# Fitting a helical minibinder to a TfoX/Sxy family protein

The site on this TfoX/Sxy family protein, from a Dehalococcoidia bacterium, posed a problem of mixed chemistry. Aromatic rings and methionines lay across its strands and loops, close to lysines, an arginine and exposed backbone. A binder had to cover the greasy surface while giving the polar groups something in exchange for their water. All structures and outcomes here were computed by a predictive model, and none was tested experimentally.

Target: MPKARDDYADYIADKLSGLGDVWSRAMFGGYGIFHEGLMFALISDGVLYFKVDDSNREMYEKAGSSKFGHGISYWEVPTEVFEDTARLYEWADISIKIAKAKAKKKKK

Starting 74-residue minibinder: MEELTEEQKRRFFRLLFREGVEQLRREGDGALAEILEGFDEDDEVPVGQIAYESHYDDPEYRPEFERIAREVLA

In silico complex, binder last:
Amino acid sequence: MPKARDDYADYIADKLSGLGDVWSRAMFGGYGIFHEGLMFALISDGVLYFKVDDSNREMYEKAGSSKFGHGISYWEVPTEVFEDTARLYEWADISIKIAKAKAKKKKK
Amino acid sequence: MEELTEEQKRRFFRLLFREGVEQLRREGDGALAEILEGFDEDDEVPVGQIAYESHYDDPEYRPEFERIAREVLA
Repeated sequence: MPKARDDYADYIADKLSGLGDVWSRAMFGGYGIFHEGLMFALISDGVLYFKVDDSNREMYEKAGSSKFGHGISYWEVPTEVFEDTARLYEWADISIKIAKAKAKKKKK
Repeated sequence: MEELTEEQKRRFFRLLFREGVEQLRREGDGALAEILEGFDEDDEVPVGQIAYESHYDDPEYRPEFERIAREVLA
């Protein structure tokens, strides 16, 4: 990974810190972004993606976003959302709730 | 990679992810391994793809990538 992007995960975690207990972890050359121990975002090659399921996919599609790679569960955060802190927090909160819901099912 | 179907690519990335977790445990990074072992397929695939894209041109990783590709094609 380019070294100029190592600080981006820290910047994102700080930017989202108002959600409480947000931190980043380097993983295999990219970064995971976690809230209360559950990943809700990832960073690859300097691009931020949020966790998506059927409940929030349409809002990404309407904004012209694209999924990350060959999975369907992470989509690029649109620039207009990233630059609007209130919307960024709204969209991040939905992804956090998705991660929490999946964690409850898996523990069973 | 262009030769694999989309489903085969997702299987490749899941296997690469799992190999990465096993390697973390062998290297003594059990804290990260424990976090990653909590992931399901929806997280395993994209993280495995990050691992591939970050290391695809590293000759140290080439034998592992080739082995997994053969397994997916079998």

The binder's helix 3 lay between two target loops, one carrying F28 and the other F68 and H70. Helix 1 also reached F28 and H70, while helix 2 and the following loop met the target's strands and K106. Each variant was made from the best design so far and compared with it.

## Helix 3 and the aromatic loops

With A51→L/E53→L, both in helix 3, the modelled interface improved. Binder L51 offered target F28 more hydrocarbon than alanine had, and L53 settled against target F68, which the glutamate had only grazed. Leucine plausibly suited these rings because it could cover them without burying a charge, though the separate contributions were unresolved. Both changes were kept.

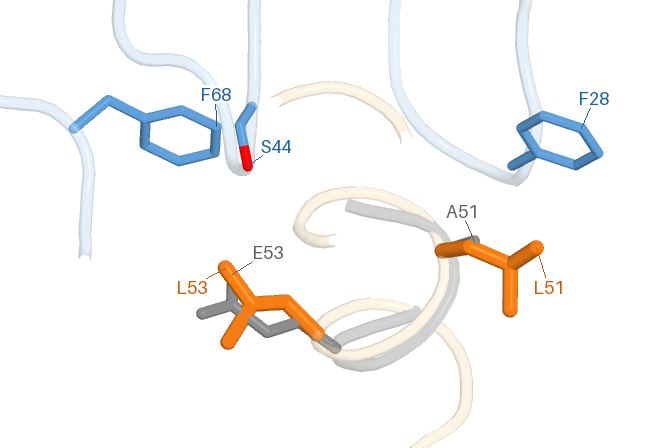
A51→L/E53→L near target F28, S44 and F68, with old side chains in gray, new ones in orange and target residues in blue. Throughout, dashed lines are the polar contacts of just the one model drawn; the text counts only contacts that most of the models share.

V47→T/Q49→E, in the same helix, improved the modelled interface. Threonine, shaped much like valine, preserved the contacts with target M27 and F28. Glutamate kept the glutamine's hydrogen bond to the target's H70 backbone, gave up one to the F68 backbone, and added packing and a hydrogen bond with H70 itself. A carboxylate is a natural partner for histidine, which may explain the gain. This pair was also carried forward.

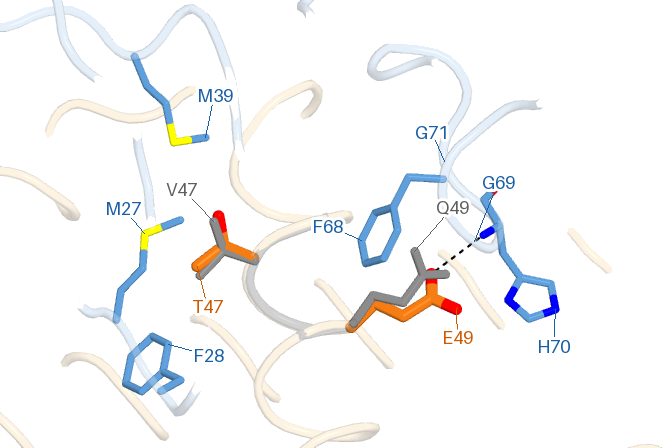
V47→T/Q49→E beside target M27, F28, F68, G69 and H70.

## The strand face and the loop after helix 2

After F17→L/I35→R, in helices 1 and 2, the modelled interface deteriorated sharply. Binder F17 had only brushed target F28, whereas I35 had rested on W23 and F34. The variant could not be placed reliably, so its contacts were unknown. Arginine may have fitted poorly on an aromatic patch near the target's own R25, or losing F17 may have disturbed the binder's fold.

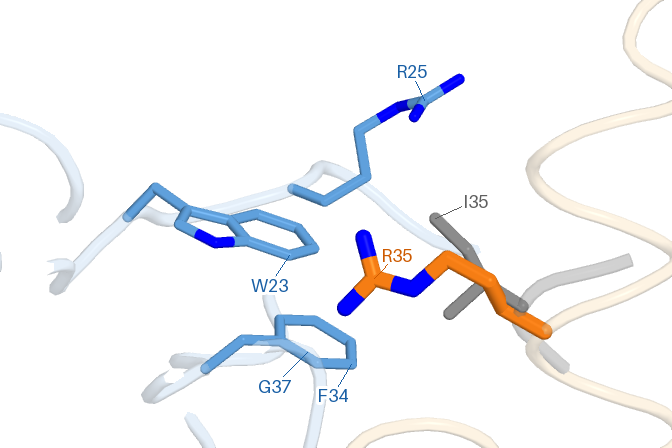
I35→R near target W23, R25 and F34, with the variant laid onto the earlier design's pose.

F39→W/S54→E, in the loop and helix 3, made the modelled interface deteriorate severely. Tryptophan still covered target F34 and M39 and also reached M27, but the backbone hydrogen bond to K106 disappeared. Binder E54 lay against target G29 without serine's hydrogen bond to the F28 backbone. Both larger side chains may have displaced close polar contacts.

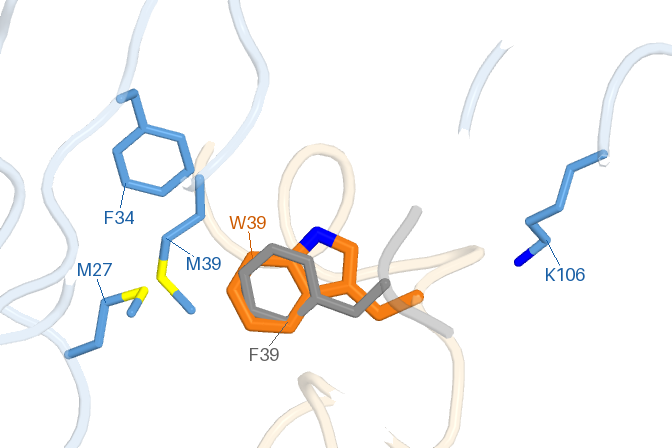
F39→W among target M27, F34, M39 and K106.

With F39→I/L53→Y, the modelled interface deteriorated greatly. Isoleucine retained the backbone bond to target K106 but lost the packing on F34 and M39. Tyrosine left target F68 and merely skimmed H70. Two hydrophobic contact points were thus vacated together, and either could have accounted for the decline.

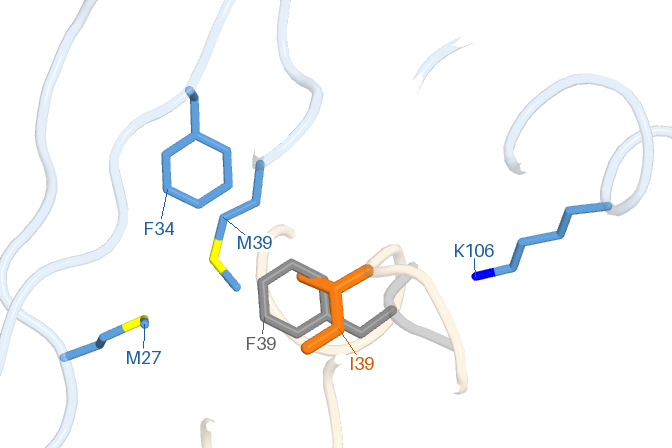
F39→I with target M27, F34, M39 and K106.

The modelled interface deteriorated heavily with F39→L/P46→F. In the loop, leucine held only target M39, losing F34 and the K106 bond. In helix 3, phenylalanine kept proline's contacts with target L42, F68 and Y74 and added G71 and S73, while binder R10 came away from H70. The ring may have wedged the surfaces apart, and leucine seemed a poor substitute for a flat aromatic face.

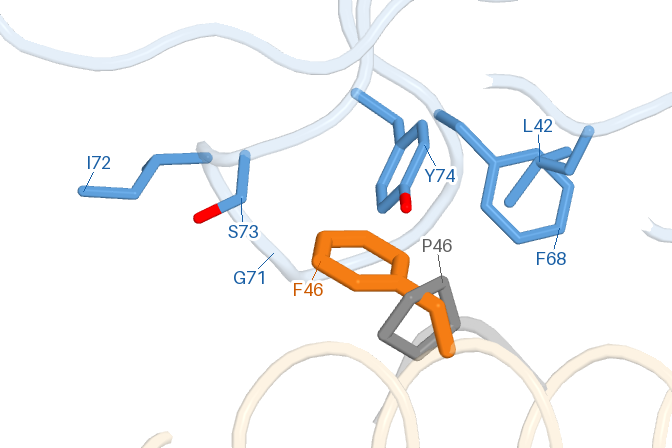
P46→F against target L42, F68, G71, S73 and Y74.

## Along the histidine loop

P46→A/E49→D, both in helix 3, led the modelled interface to improve. Alanine touched only target Y74, and aspartate preserved glutamate's packing and hydrogen bonds along the F68–H70 loop. Binder Y52 met target H70 as K9 and R10 withdrew, S54 met G29, and D40 formed a salt bridge with target K51. Removing proline may have eased the helix, while the shorter acid had less flexibility to surrender. Both changes entered the best design so far.

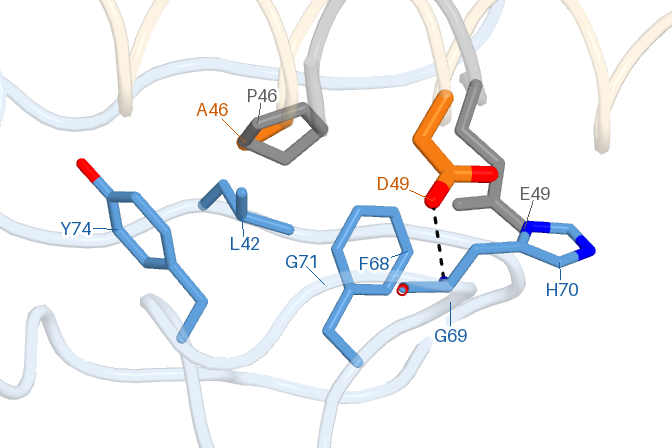
P46→A/E49→D beside target L42, F68, G69, H70 and Y74.

When D49→V/L51→F was introduced in helix 3, the modelled interface deteriorated. Valine, whose side chain cannot hydrogen bond, kept only target F68 and lost both bonds to H70. Binder F51 still lay on target F28, but neighbouring I50 no longer did. The missing polar anchor was a likely cost, possibly compounded by crowding from the new ring.

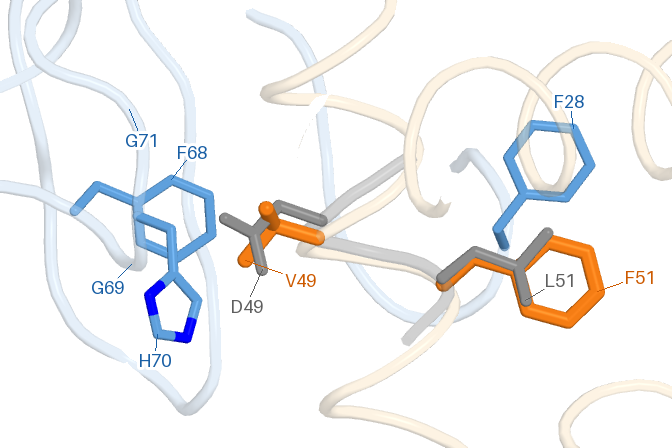
D49→V/L51→F with target F28, F68, G69 and H70.

D49→E/L53→P caused the modelled interface to deteriorate steeply. Glutamate still bonded to the target's H70 backbone and reached that of G71, but lost the bond to the histidine side chain. Proline made no consistent contact where leucine had covered F68. Since glutamate had served earlier, the stronger suspect was proline, which lacks the amide hydrogen that a helix needs.

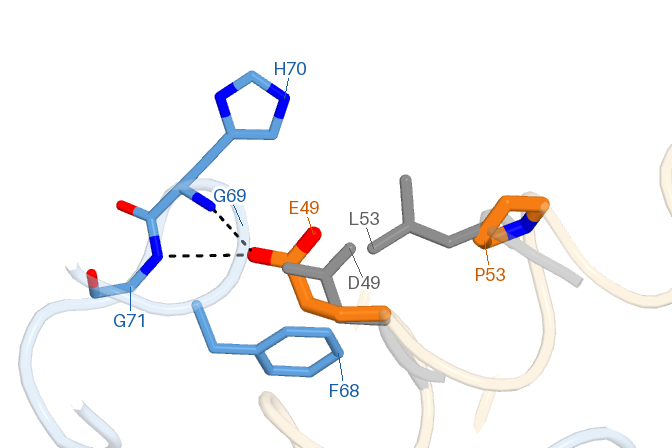
D49→E/L53→P near target F68, G69, H70 and G71.

With D43→M/A46→W, early in helix 3, the modelled interface deteriorated drastically. No dependable binding arrangement emerged. Binder D43 had made a salt bridge with target K51 and a hydrogen bond with Y74, neither of which methionine could reproduce well. Tryptophan probably also demanded too much room where alanine had sat against Y74.

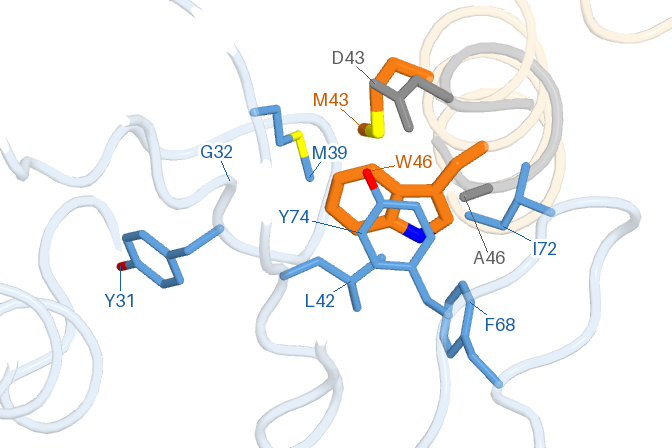
D43→M/A46→W among target Y31, M39, L42, F68 and Y74.

## Around the target's M27 and F28

For E37→Q/I50→F, in helices 2 and 3, the modelled interface deteriorated markedly. Binder residue 37 stayed at the fringe of target K106. I50 had nestled among target F28, L42 and F68; phenylalanine kept only F68 of these and spread to M27, G30, Y31, I43 and S44. Meanwhile binder T47 lost target M27, and D49 lost F68. The ring's wider reach probably came at the expense of its neighbours' fit.

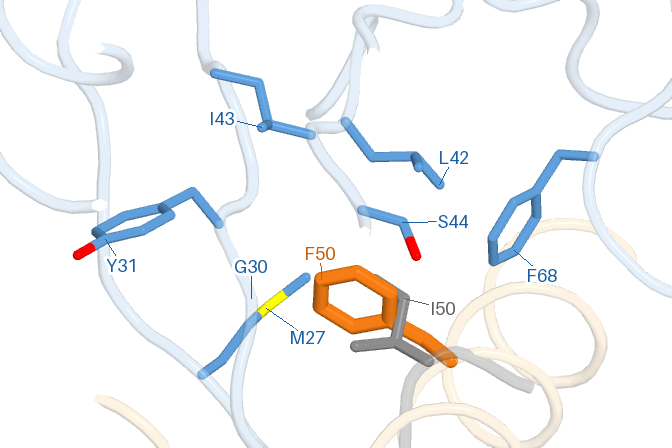
I50→F amid target M27, G30, Y31, L42, S44 and F68.

L32→F/L36→F, both in helix 2, saw the modelled interface deteriorate. Binder residue 32 remained on target R25, and residue 36 added M27 to its contact with F28. Binder I50, however, lost F28, suggesting that the extra bulk disturbed the packing around that ring.

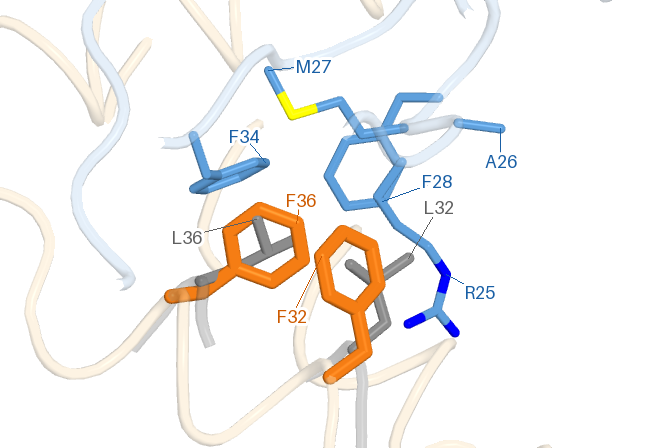
L32→F/L36→F alongside target R25, M27, F28 and F34.

The modelled interface deteriorated substantially with I35→T/L51→V, in helices 2 and 3. Threonine kept target F34 but no longer reached W23, valine stayed on F28, and binder T47 lost M27. These contact changes seemed modest for so large an effect. Thinner hydrophobic cover may have contributed, as may the weak helix preference of both new residues.

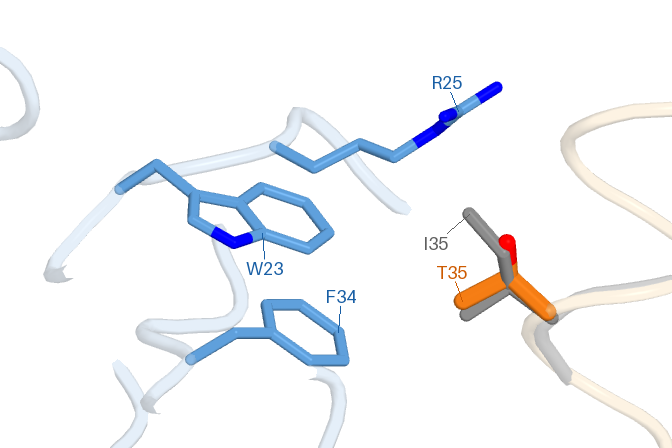
I35→T with target W23, R25 and F34.

## Across the binding face

Following T47→S/Y52→R in helix 3, the modelled interface deteriorated sharply. The variant found no convincing placement on the target. Serine lacked the methyl group that threonine could present to target M27 and F28, and arginine replaced a ring that had lain on H70. Either loss of packing could have mattered.

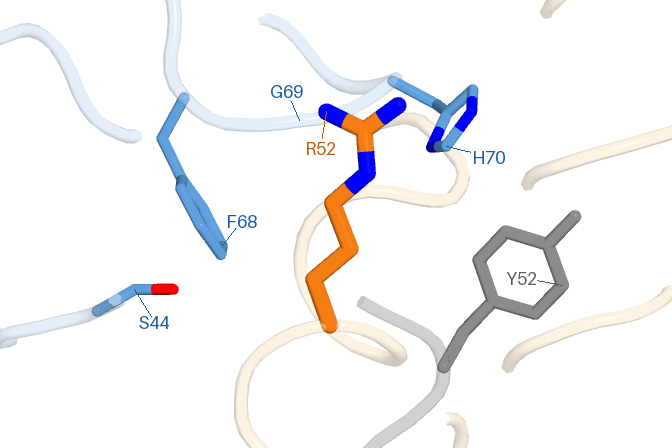
Y52→R near target S44, F68, G69 and H70, with the variant laid onto the earlier design's pose.

With D49→E/H55→Y, also in helix 3, the modelled interface deteriorated. Glutamate kept both hydrogen bonds to target H70 but stopped packing against it, and tyrosine, like histidine, scarcely reached F28. Binder Y52 and S54 lost target H70 and G29, respectively. This fitted a preference for the shorter acid, though the tyrosine's effect could not be separated.

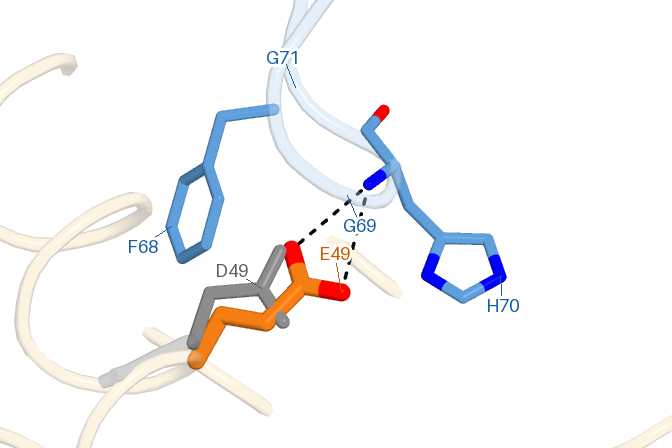
D49→E beside target F68, G69, H70 and G71.

L32→M/F39→V, in helix 2 and the loop, made the modelled interface deteriorate profoundly. Its position on the target was too uncertain to assign contacts. Leucine had lain along target R25, a role methionine could plausibly fill, but valine seemed too small to span M27, F34 and M39 as phenylalanine had. Every replacement of binder F39 had fared badly, although always alongside another change.

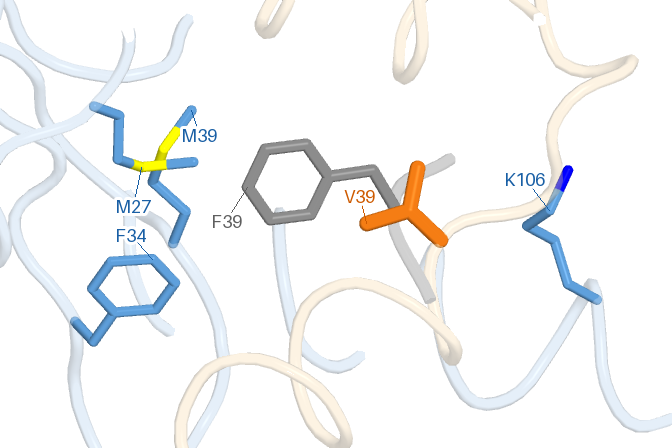
F39→V near target M27, F34, M39 and K106.

With L24→V/L51→M, in helices 1 and 3, the modelled interface deteriorated severely. Both leucines had pressed on target F28, and the variant yielded no trustworthy docking arrangement. Shortening one side chain and making the other more flexible may have loosened the enclosure around that ring.

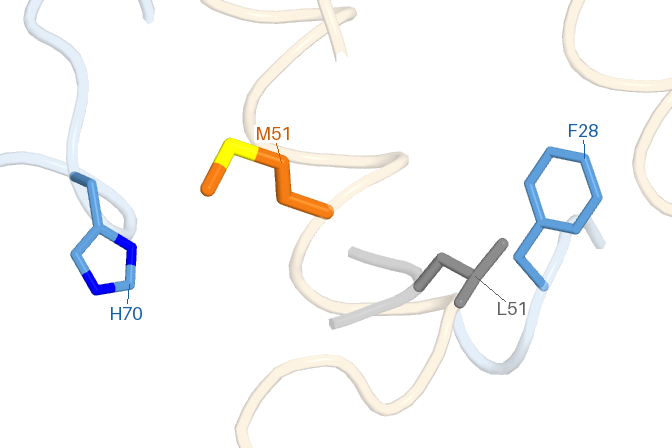
L51→M near target F28 and H70, with the variant laid onto the earlier design's pose.

## What this target wants from a binder

The best design overall carried P46→A/V47→T/Q49→D/A51→L/E53→L, all in helix 3. Its modelled interface was greatly improved over the start and was predicted with confidence.

Final sequence: MEELTEEQKRRFFRLLFREGVEQLRREGDGALAEILEGFDEDDEVATGDILYLSHYDDPEYRPEFERIAREVLA

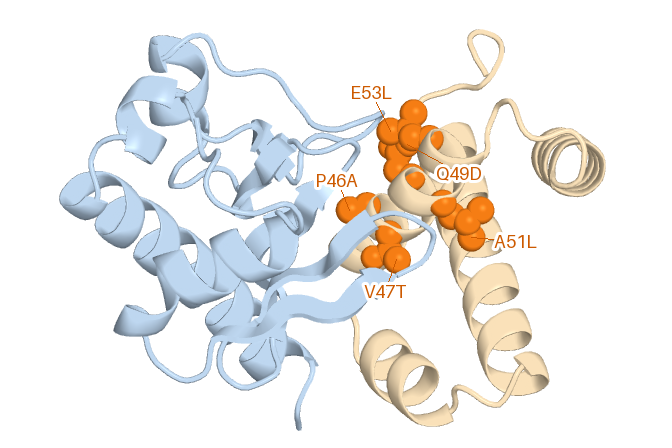
The final complex, with the target in pale blue, the binder in pale orange and side chains that differ from the start as orange spheres.

Although paired changes left individual contributions uncertain, the predictions favored medium-sized aliphatic side chains against the target's rings: binder L24, L36, I50 and L51 around F28, L53 on F68, and I35 on W23 and F34. They favored phenylalanine at binder position 39, spanning target M27, F34 and M39, with its backbone bonded to K106. Compact residues suited binder positions 46 and 47, with alanine against target Y74 and threonine against M27 and F28.

At the polar margins, the predictions favored a short acid at binder position 49 to hydrogen bond with target H70, flanked by Y52, and acids at 40, 42 and 43 facing target K51 and K102. They argued against new bulky rings at binder positions 46 and 50, proline at 53, hydrophobic replacements for D43 or D49, and arginine in place of I35 or Y52. A close fit with the hydrogen bonds intact generally fared better than a larger side chain touching more of the target.